A binder at this site on a bacterial type 11 methyltransferase faces a chemical problem: the surface mixes aliphatic and aromatic side chains, which favor burial, with charged ones, which need water or a polar partner. The starting design is a 71-residue helical minibinder.

Target sequence: MADQASQGFFSPVLRSARLNAARPWLKGTVLDVGCGSGALAAFVDKDKYTGFDQDHQSIEVARRDFPAHGFCTSLPDNAQYDTVVALALLEHLSDPQKELEKWAEKLAPGGNIVLTTPHKAFRIAHDLGAKIGLFSSGAADEHEEMFDRRGLHRLAQQSGLSVVHYERFLAWANQLLVLNAPSRH

Starting binder sequence: DDDERERILAALLAMAIFLKNIDDDDDGGDDEERLLKLIQEALKSSSSDSKELIEALGISPEEAIVIFMGS

In silico complex, binder last:
């Protein structure tokens, strides 16, 4: 799922902020969905980390930079994880509910999904800035669906997940959402 | 151009204020108008104070540029 938009907006500052927002919520074994070149691996023990990305070139870079961490281009069929992480990925999915349900199936009992995604109103600010000549309108063309807080809560509910934590970051332009898979006893 | 930079910083300040004050229950029907008014107010009154006001929100001016223009 890493694509041109993710790489184009993955400046060191923005990437660092996303990693820092997610970092307190990482526990146990971690599946990093859309891991790109593997930046999150720096913060998770090699024995507990799996990075997944369909982009072969990104995975080659990740393996070079983190040779002791595990990376793959196909999701493991039967592995379960304490934390599933998806940073700046949700807005690029054509069917976010279906993908979120797939991620939930990868959770160990009581596990969490940790994700970040731009706030929907950021598009309004960007579009207006382009309209009045502050910058060109480019990046928004690559997003499928952008969410506000209500939309994220609705998505979680539709996917059978509970919201554990929500916060805004990067000048309130981005959202961190932590979701819990209810224990089945 | 100092005048252009000043206008950009004022707009960035307005965008940050706009995003900070988004109502979770609001569907955004008048959000563009509200943002435009914030930009107009920032451009009209200020000038060189925008860097200080951005910093007062807890954002560096460089960070604001990256967030709103570099993304």

All structures and outcomes here are a model's predictions, plausible but untested by experiment. Each mutant is made from the best design so far and compared with it. Mutations are always in the binder and carry forward only where stated.

Problem: Would the Phe68Trp mutant be predicted to bind less well than the starting design?

Solution: Yes, far less well. Phe68, in the binder's fourth helix, rests against target Phe122 and Ala171. With tryptophan, the model cannot place the binder reliably, suggesting that the larger ring does not fit.

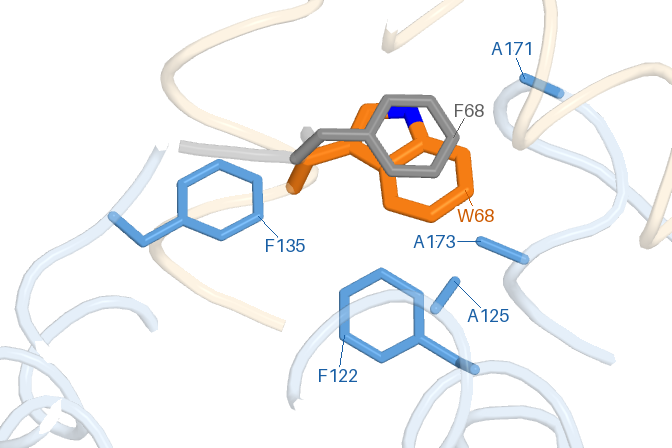
Phe68Trp near target Phe122, Ala125, Phe135, Ala171 and Ala173, with the old side chain gray, the new one orange and target residues blue. Here and below, any dashes link polar atoms that lie close in one sampled model; only those that persist from model to model count as bonds in the text.

Problem: What is the predicted net effect on binding of Leu19Ala, Glu32Lys and Ile59Val?

Solution: A large net loss. Binder Leu19, in the first helix, contacts target Ala121, Phe122, Trp172 and Ala173; Ile59, in a loop, meets Ala171 and Trp172. Both shrink, while the second helix's Glu32 turns positive near target Lys131. No dependable complex emerges, and the blame cannot be divided.

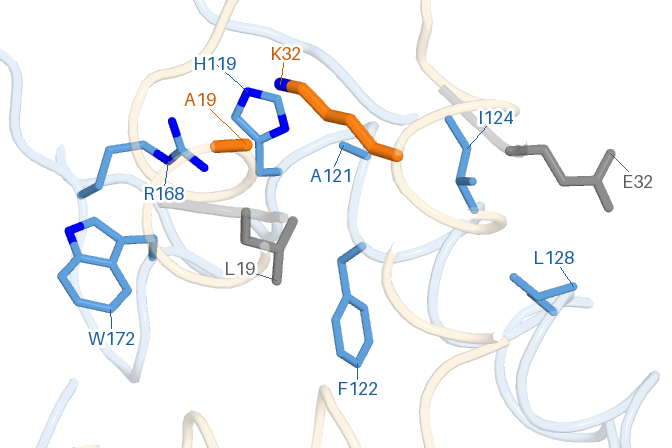
Leu19Ala and Glu32Lys laid onto the earlier pose, near target Phe122, Leu128 and Trp172.

Problem: True or false: the Ala16Val mutant and the best design so far are predicted to bind about equally.

Solution: False; the mutant is predicted to bind far better. Ala16, in the first helix, only grazes target Trp172, whereas valine sits firmly against it, probably burying more of the ring. Binder Asp23 also gains hydrogen bonds to target His119 and Tyr166, though some contacts elsewhere lapse. Val16 is carried forward.

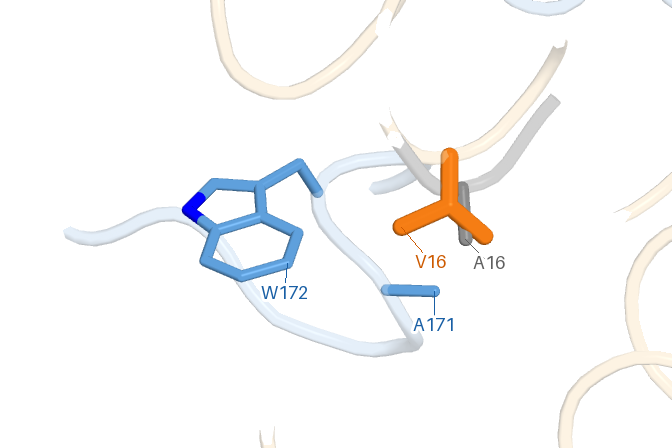
Ala16Val beside target Ala171 and Trp172.

Problem: Do Leu12Asp, Val16Leu, Phe68Met and Gly70Trp compromise predicted recognition of the target?

Solution: Yes, severely. The binder's position becomes uncertain. This mutant enlarges the side chain against target Trp172, removes the ring against Phe122, adds bulk near Phe10 and puts a charge in the first helix. Any of these could be responsible.

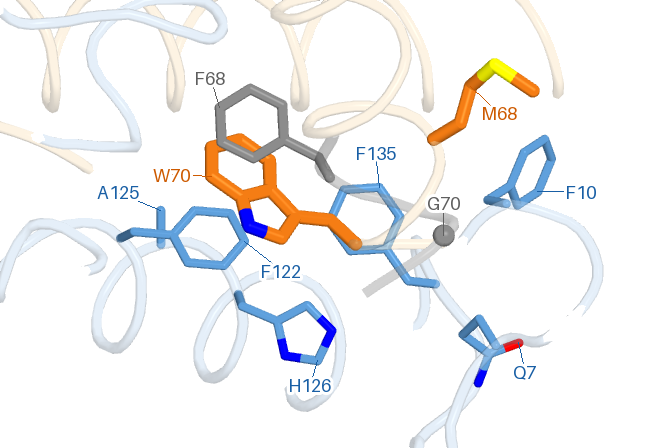
Phe68Met and Gly70Trp laid onto the earlier pose, near target Phe10, Phe122 and Phe135.

Problem: Is the modelled interaction likely to be reinforced by Phe18Met, Phe68Glu and Ser71Asn?

Solution: No, it is likely to be badly undermined. Binder Phe18, in the first helix, covers target Ala121 and Ile124, while terminal Ser71 has only glancing contacts. The mutant has no clear docking position. Losing aromatic rings and bringing a charge to target Phe122 are plausible causes.

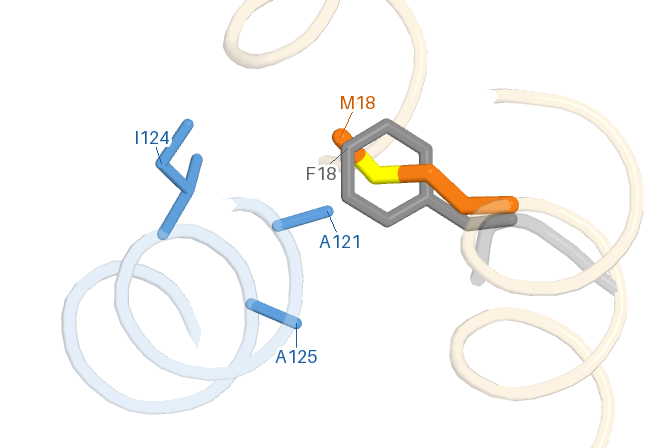
Phe18Met beside target Ala121, Ile124 and Ala125.

Problem: With Arg7Met, Leu19Ala, Leu35Ile and Ile39Tyr, is predicted binding better, worse or the same?

Solution: Much worse. In the binder's second helix, Leu35 lies against target Ala125 and Leu128, and Ile39 skims Leu128 and Ile132; Arg7 has no lasting contact. Altered branching and added bulk may disturb this helix, but no trustworthy complex is available to show it.

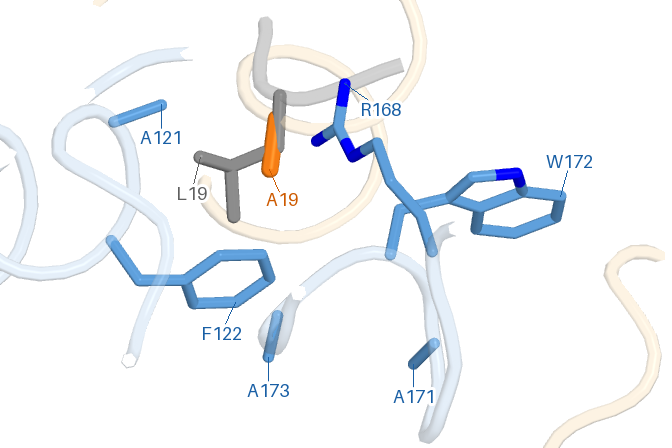
Leu19Ala near target Ala121, Phe122, Arg168 and Trp172.

Problem: Would the Phe68Ile mutant be expected to bind less well than the best design so far?

Solution: Yes, far less well. Isoleucine contacts target Phe135 but gives up Phe122. Since tryptophan also fares poorly, hydrophobicity alone seems insufficient here; the size and flat shape of phenylalanine probably matter.

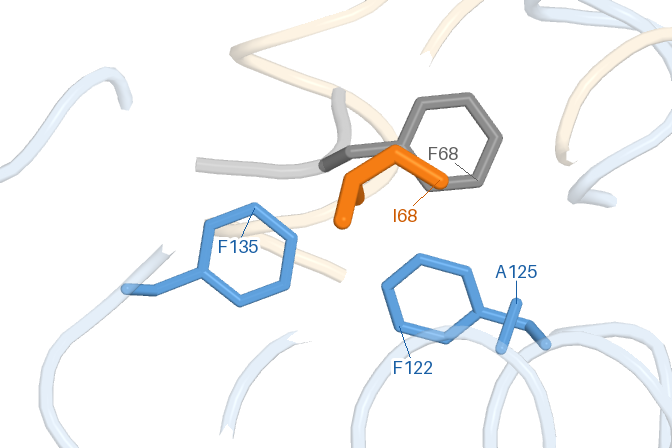
Phe68Ile among target Phe122, Ala125 and Phe135.

Problem: What net effect on binding is computed for Val66Ile?

Solution: Essentially none. In the fourth helix, valine touches target Phe10 and Leu14, while isoleucine touches Val13 instead. One nonpolar contact appears to be about as good as another here.

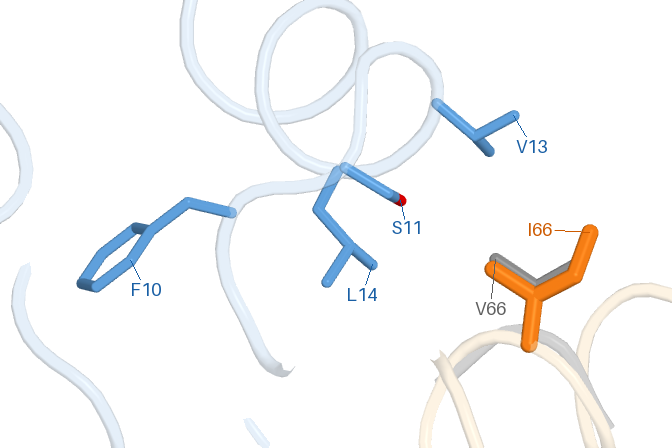
Val66Ile beside target Phe10, Val13 and Leu14.

Problem: True or false: Phe18Trp, Leu35Lys, Ile39Tyr and Glu63Arg leave predicted binding about equal.

Solution: False; predicted binding is far worse, with no settled placement. Lysine brings a charge toward nonpolar target Ala125 and Leu128, positions 18 and 39 gain bulk, and position 63 reverses charge near target Leu170. Charge burial or crowding could explain the loss.

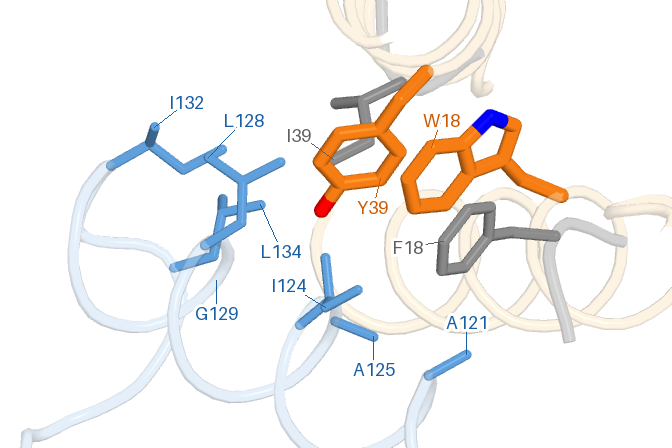
Ile39Tyr and Phe18Trp laid onto the earlier pose, near target Ala121, Ile124, Leu128 and Ile132.

Problem: Do Asp24Glu, Gly28Glu, Ile59Val and Val66Ile compromise modelled recognition?

Solution: No, recognition improves. Binder Val59 keeps target Ala171 but releases Trp172, and Ile66 meets Val13 and Leu14. Positions 24 and 28 have no persistent target contact before or after, so the contacts do not explain the gain. Replacing glycine might steady the second helix, but that is untested. All four mutations are carried forward.

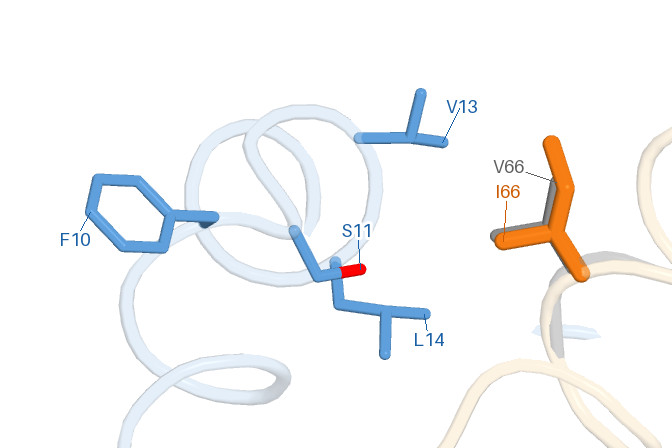
Val66Ile near target Phe10, Val13 and Leu14.

Problem: Are Leu19Ala, Leu36Gln and Ile65Ala likely to reinforce the predicted interaction?

Solution: No, they likely leave it as is. Binder Ala19 loses target Ala121, Phe122 and Ala173 but retains Trp172 and a backbone hydrogen bond to Arg168. Binder Gln36 reaches target Leu128, and position 65 stays out of contact. New contacts, including binder Ile22 with target His119, may offset the losses.

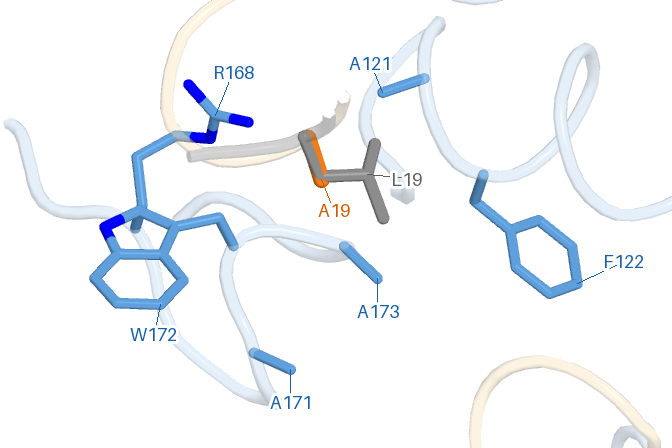
Leu19Ala beside target Phe122, Arg168, Trp172 and Ala173.

Problem: Is the mutant with Asp23Trp, Glu32Trp, Ile67Gln and Phe68Tyr predicted to bind better, worse or the same?

Solution: Far worse, and its placement is unresolved. Binder Asp23, in a loop, hydrogen-bonds to target His119 and Tyr166 and pairs with Arg168, a charge pairing tryptophan cannot make. Positions 67 and 68 gain polar groups beside target Phe122, and position 32 gains bulk at Leu128. No single cause is isolated.

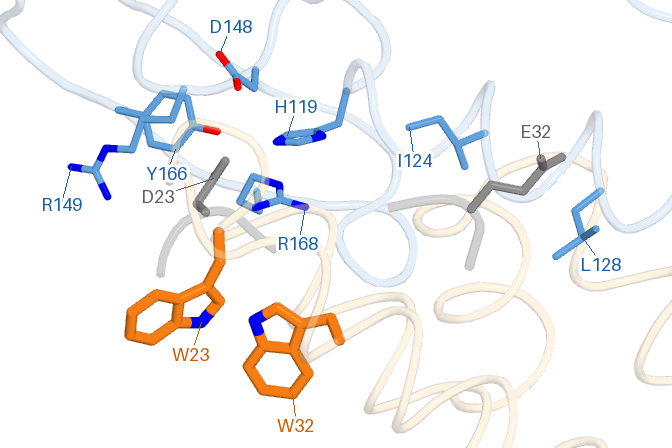
Asp23Trp and Glu32Trp laid onto the earlier pose, near target His119, Leu128, Tyr166 and Arg168.

Problem: Would Leu36Gln alone be expected to make the binder hold the target less well?

Solution: No, about as well. Leucine only brushes target Leu128, while glutamine makes fuller contact, and binder Ile67 picks up target Ala171. Position 36 probably lies at the rim, where an amide can stay in water.

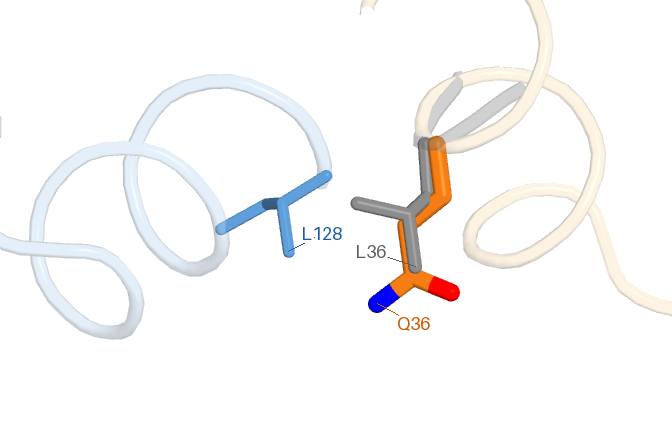
Leu36Gln beside target Leu128.

Problem: What is the predicted net effect of Arg7Gln, Phe18Gln, Lys20Glu and Leu35Val?

Solution: A large net loss in binding, with no reliable arrangement of the partners. Binder Phe18 and Leu35 give way to a polar and a shorter side chain, and Lys20, which lies against target Trp172, becomes acidic. Reduced nonpolar coverage is a reasonable but unproven explanation.

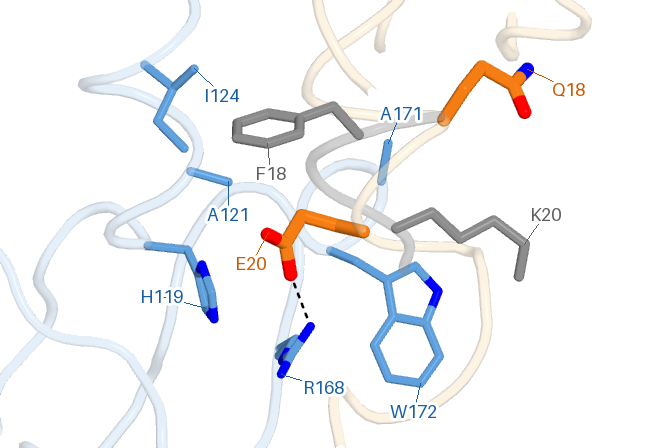
Lys20Glu and Phe18Gln near target Ala121, Ile124, Arg168 and Trp172.

Problem: True or false: the Leu19Ala mutant and the best design so far have about equal predicted binding.

Solution: True. Alanine again keeps target Trp172 and the backbone hydrogen bond to Arg168, which needs no long side chain. Binder Glu24 gains a salt bridge to target Arg149, and binder Ile22 and Leu35 add contacts, perhaps compensating. The earlier losses involving Leu19Ala may therefore reflect its companion mutations or the different parent designs.

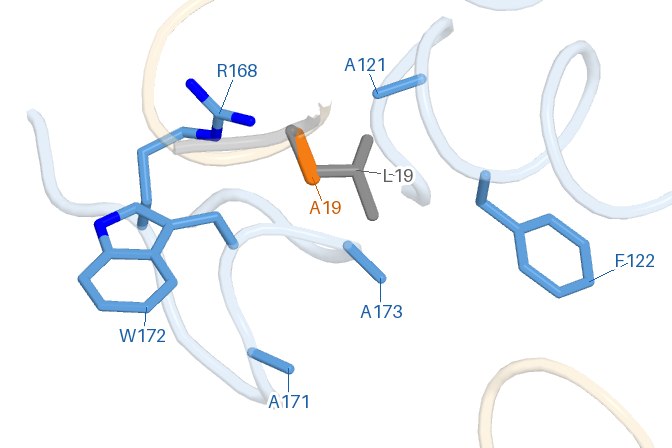
Leu19Ala among target Ala121, Phe122, Arg168 and Trp172.

Problem: Do Arg5Glu, Leu19Ala and Asp31Gln compromise predicted recognition?

Solution: No, recognition improves. Binder Gln31, in the second helix, settles against target Ile124, which aspartate hardly reaches; a longer, uncharged side chain may suit that nonpolar neighbor. Glu5 has no steady contact, and Ala19 behaves as before. Binder Glu24 takes over hydrogen bonding to target His119 from Asp23, which also loses its Arg168 salt bridge. Leu19Ala alone is neutral, so the gain seems to need one or both of the others. All three are carried forward.

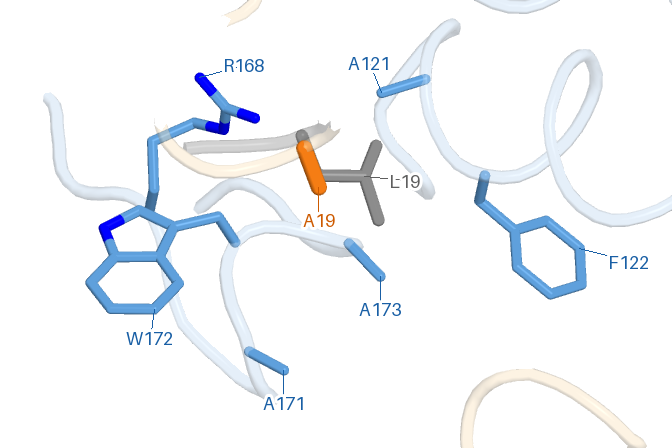
Leu19Ala near target Arg168, Ala171 and Trp172.

Problem: Is the computed interaction likely to be reinforced by Ala19Leu, Glu24Met and Leu35Gln?

Solution: No, it is likely to be strongly undermined. Leu19 regains its nonpolar contacts, but Met24 loses glutamate's hydrogen bonds to target His119 and the backbone of Arg149 and Arg150. Gln35 still meets target Ala125 and Leu128, now with a polar group, and binder Glu28 loses its salt bridge to target Arg123. The changes at 24 and 35 are the likelier causes, though neither is isolated.

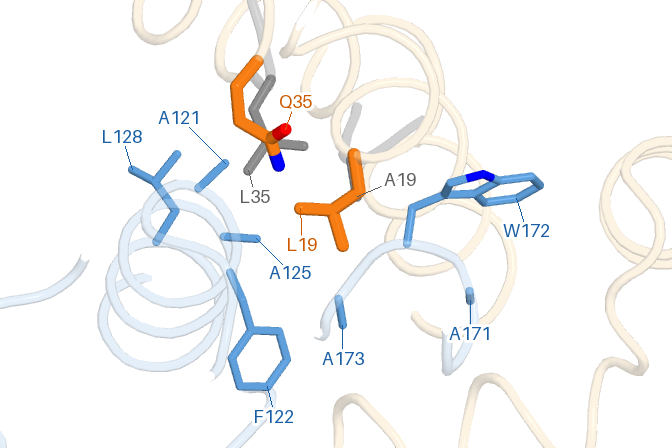
Ala19Leu and Leu35Gln near target Phe122, Ala125, Leu128 and Trp172.

Problem: Is the Pro61Val mutant better, worse or the same in predicted binding?

Solution: About the same. Neither side chain at the start of the fourth helix maintains contact with the target. Binder Ser71 newly touches target Phe122, with no evident benefit.

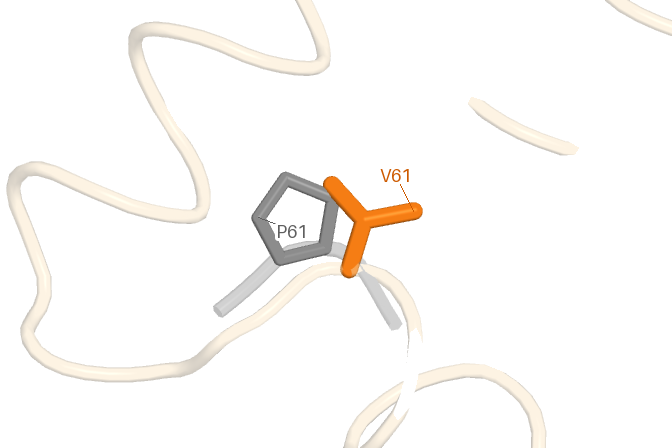
Pro61Val, with no target residue close enough to be drawn.

The best design overall carries Arg5Glu, Ala16Val, Leu19Ala, Asp24Glu, Gly28Glu, Asp31Gln, Ile59Val and Val66Ile. It is predicted to bind far better than the starting design, and its interface is modelled with confidence.

Final binder sequence: DDDEEERILAALLAMVIFAKNIDEDDDEGDQEERLLKLIQEALKSSSSDSKELIEALGVSPEEAIIIFMGS

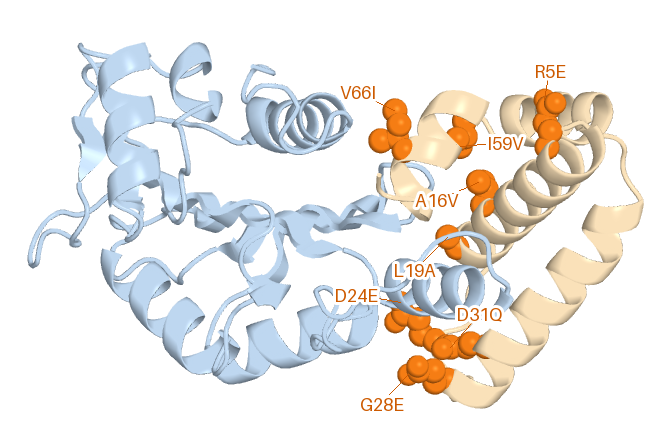
The whole final complex, with the target pale blue, the binder pale orange and side chains that differ from the start as orange spheres.

The predictions favor a binder that covers this target's nonpolar surface with well-fitted side chains. The clearest preferences are valine over alanine at binder position 16, against target Trp172, and phenylalanine at 68, against Phe122, Ala125 and Ala173. Binder Phe18 and Leu35 cover the target helix from Ala121 to Leu128 and seem worth keeping, although they are changed only alongside other residues. Binder Met15, Ile67 and Met69 extend the nonpolar contact to target Ala125, Leu170 and Phe135.

At the polar edge, the favored design places Glu24 by target His119 and the Arg149 and Arg150 backbone, and pairs Asp25, Glu28 and Glu32 with target Arg150, Arg123 and Lys131. Its Gln31 rests against target Ile124. Binder positions 19, 36, 61 and 66 tolerate the single substitutions tried, so extra contacts there need not improve predicted binding. The predictions argue against a larger or aliphatic replacement for Phe68 and, less certainly, against polar groups at 18 or 35 and the removal of acidic side chains from the loop at 23 and 24.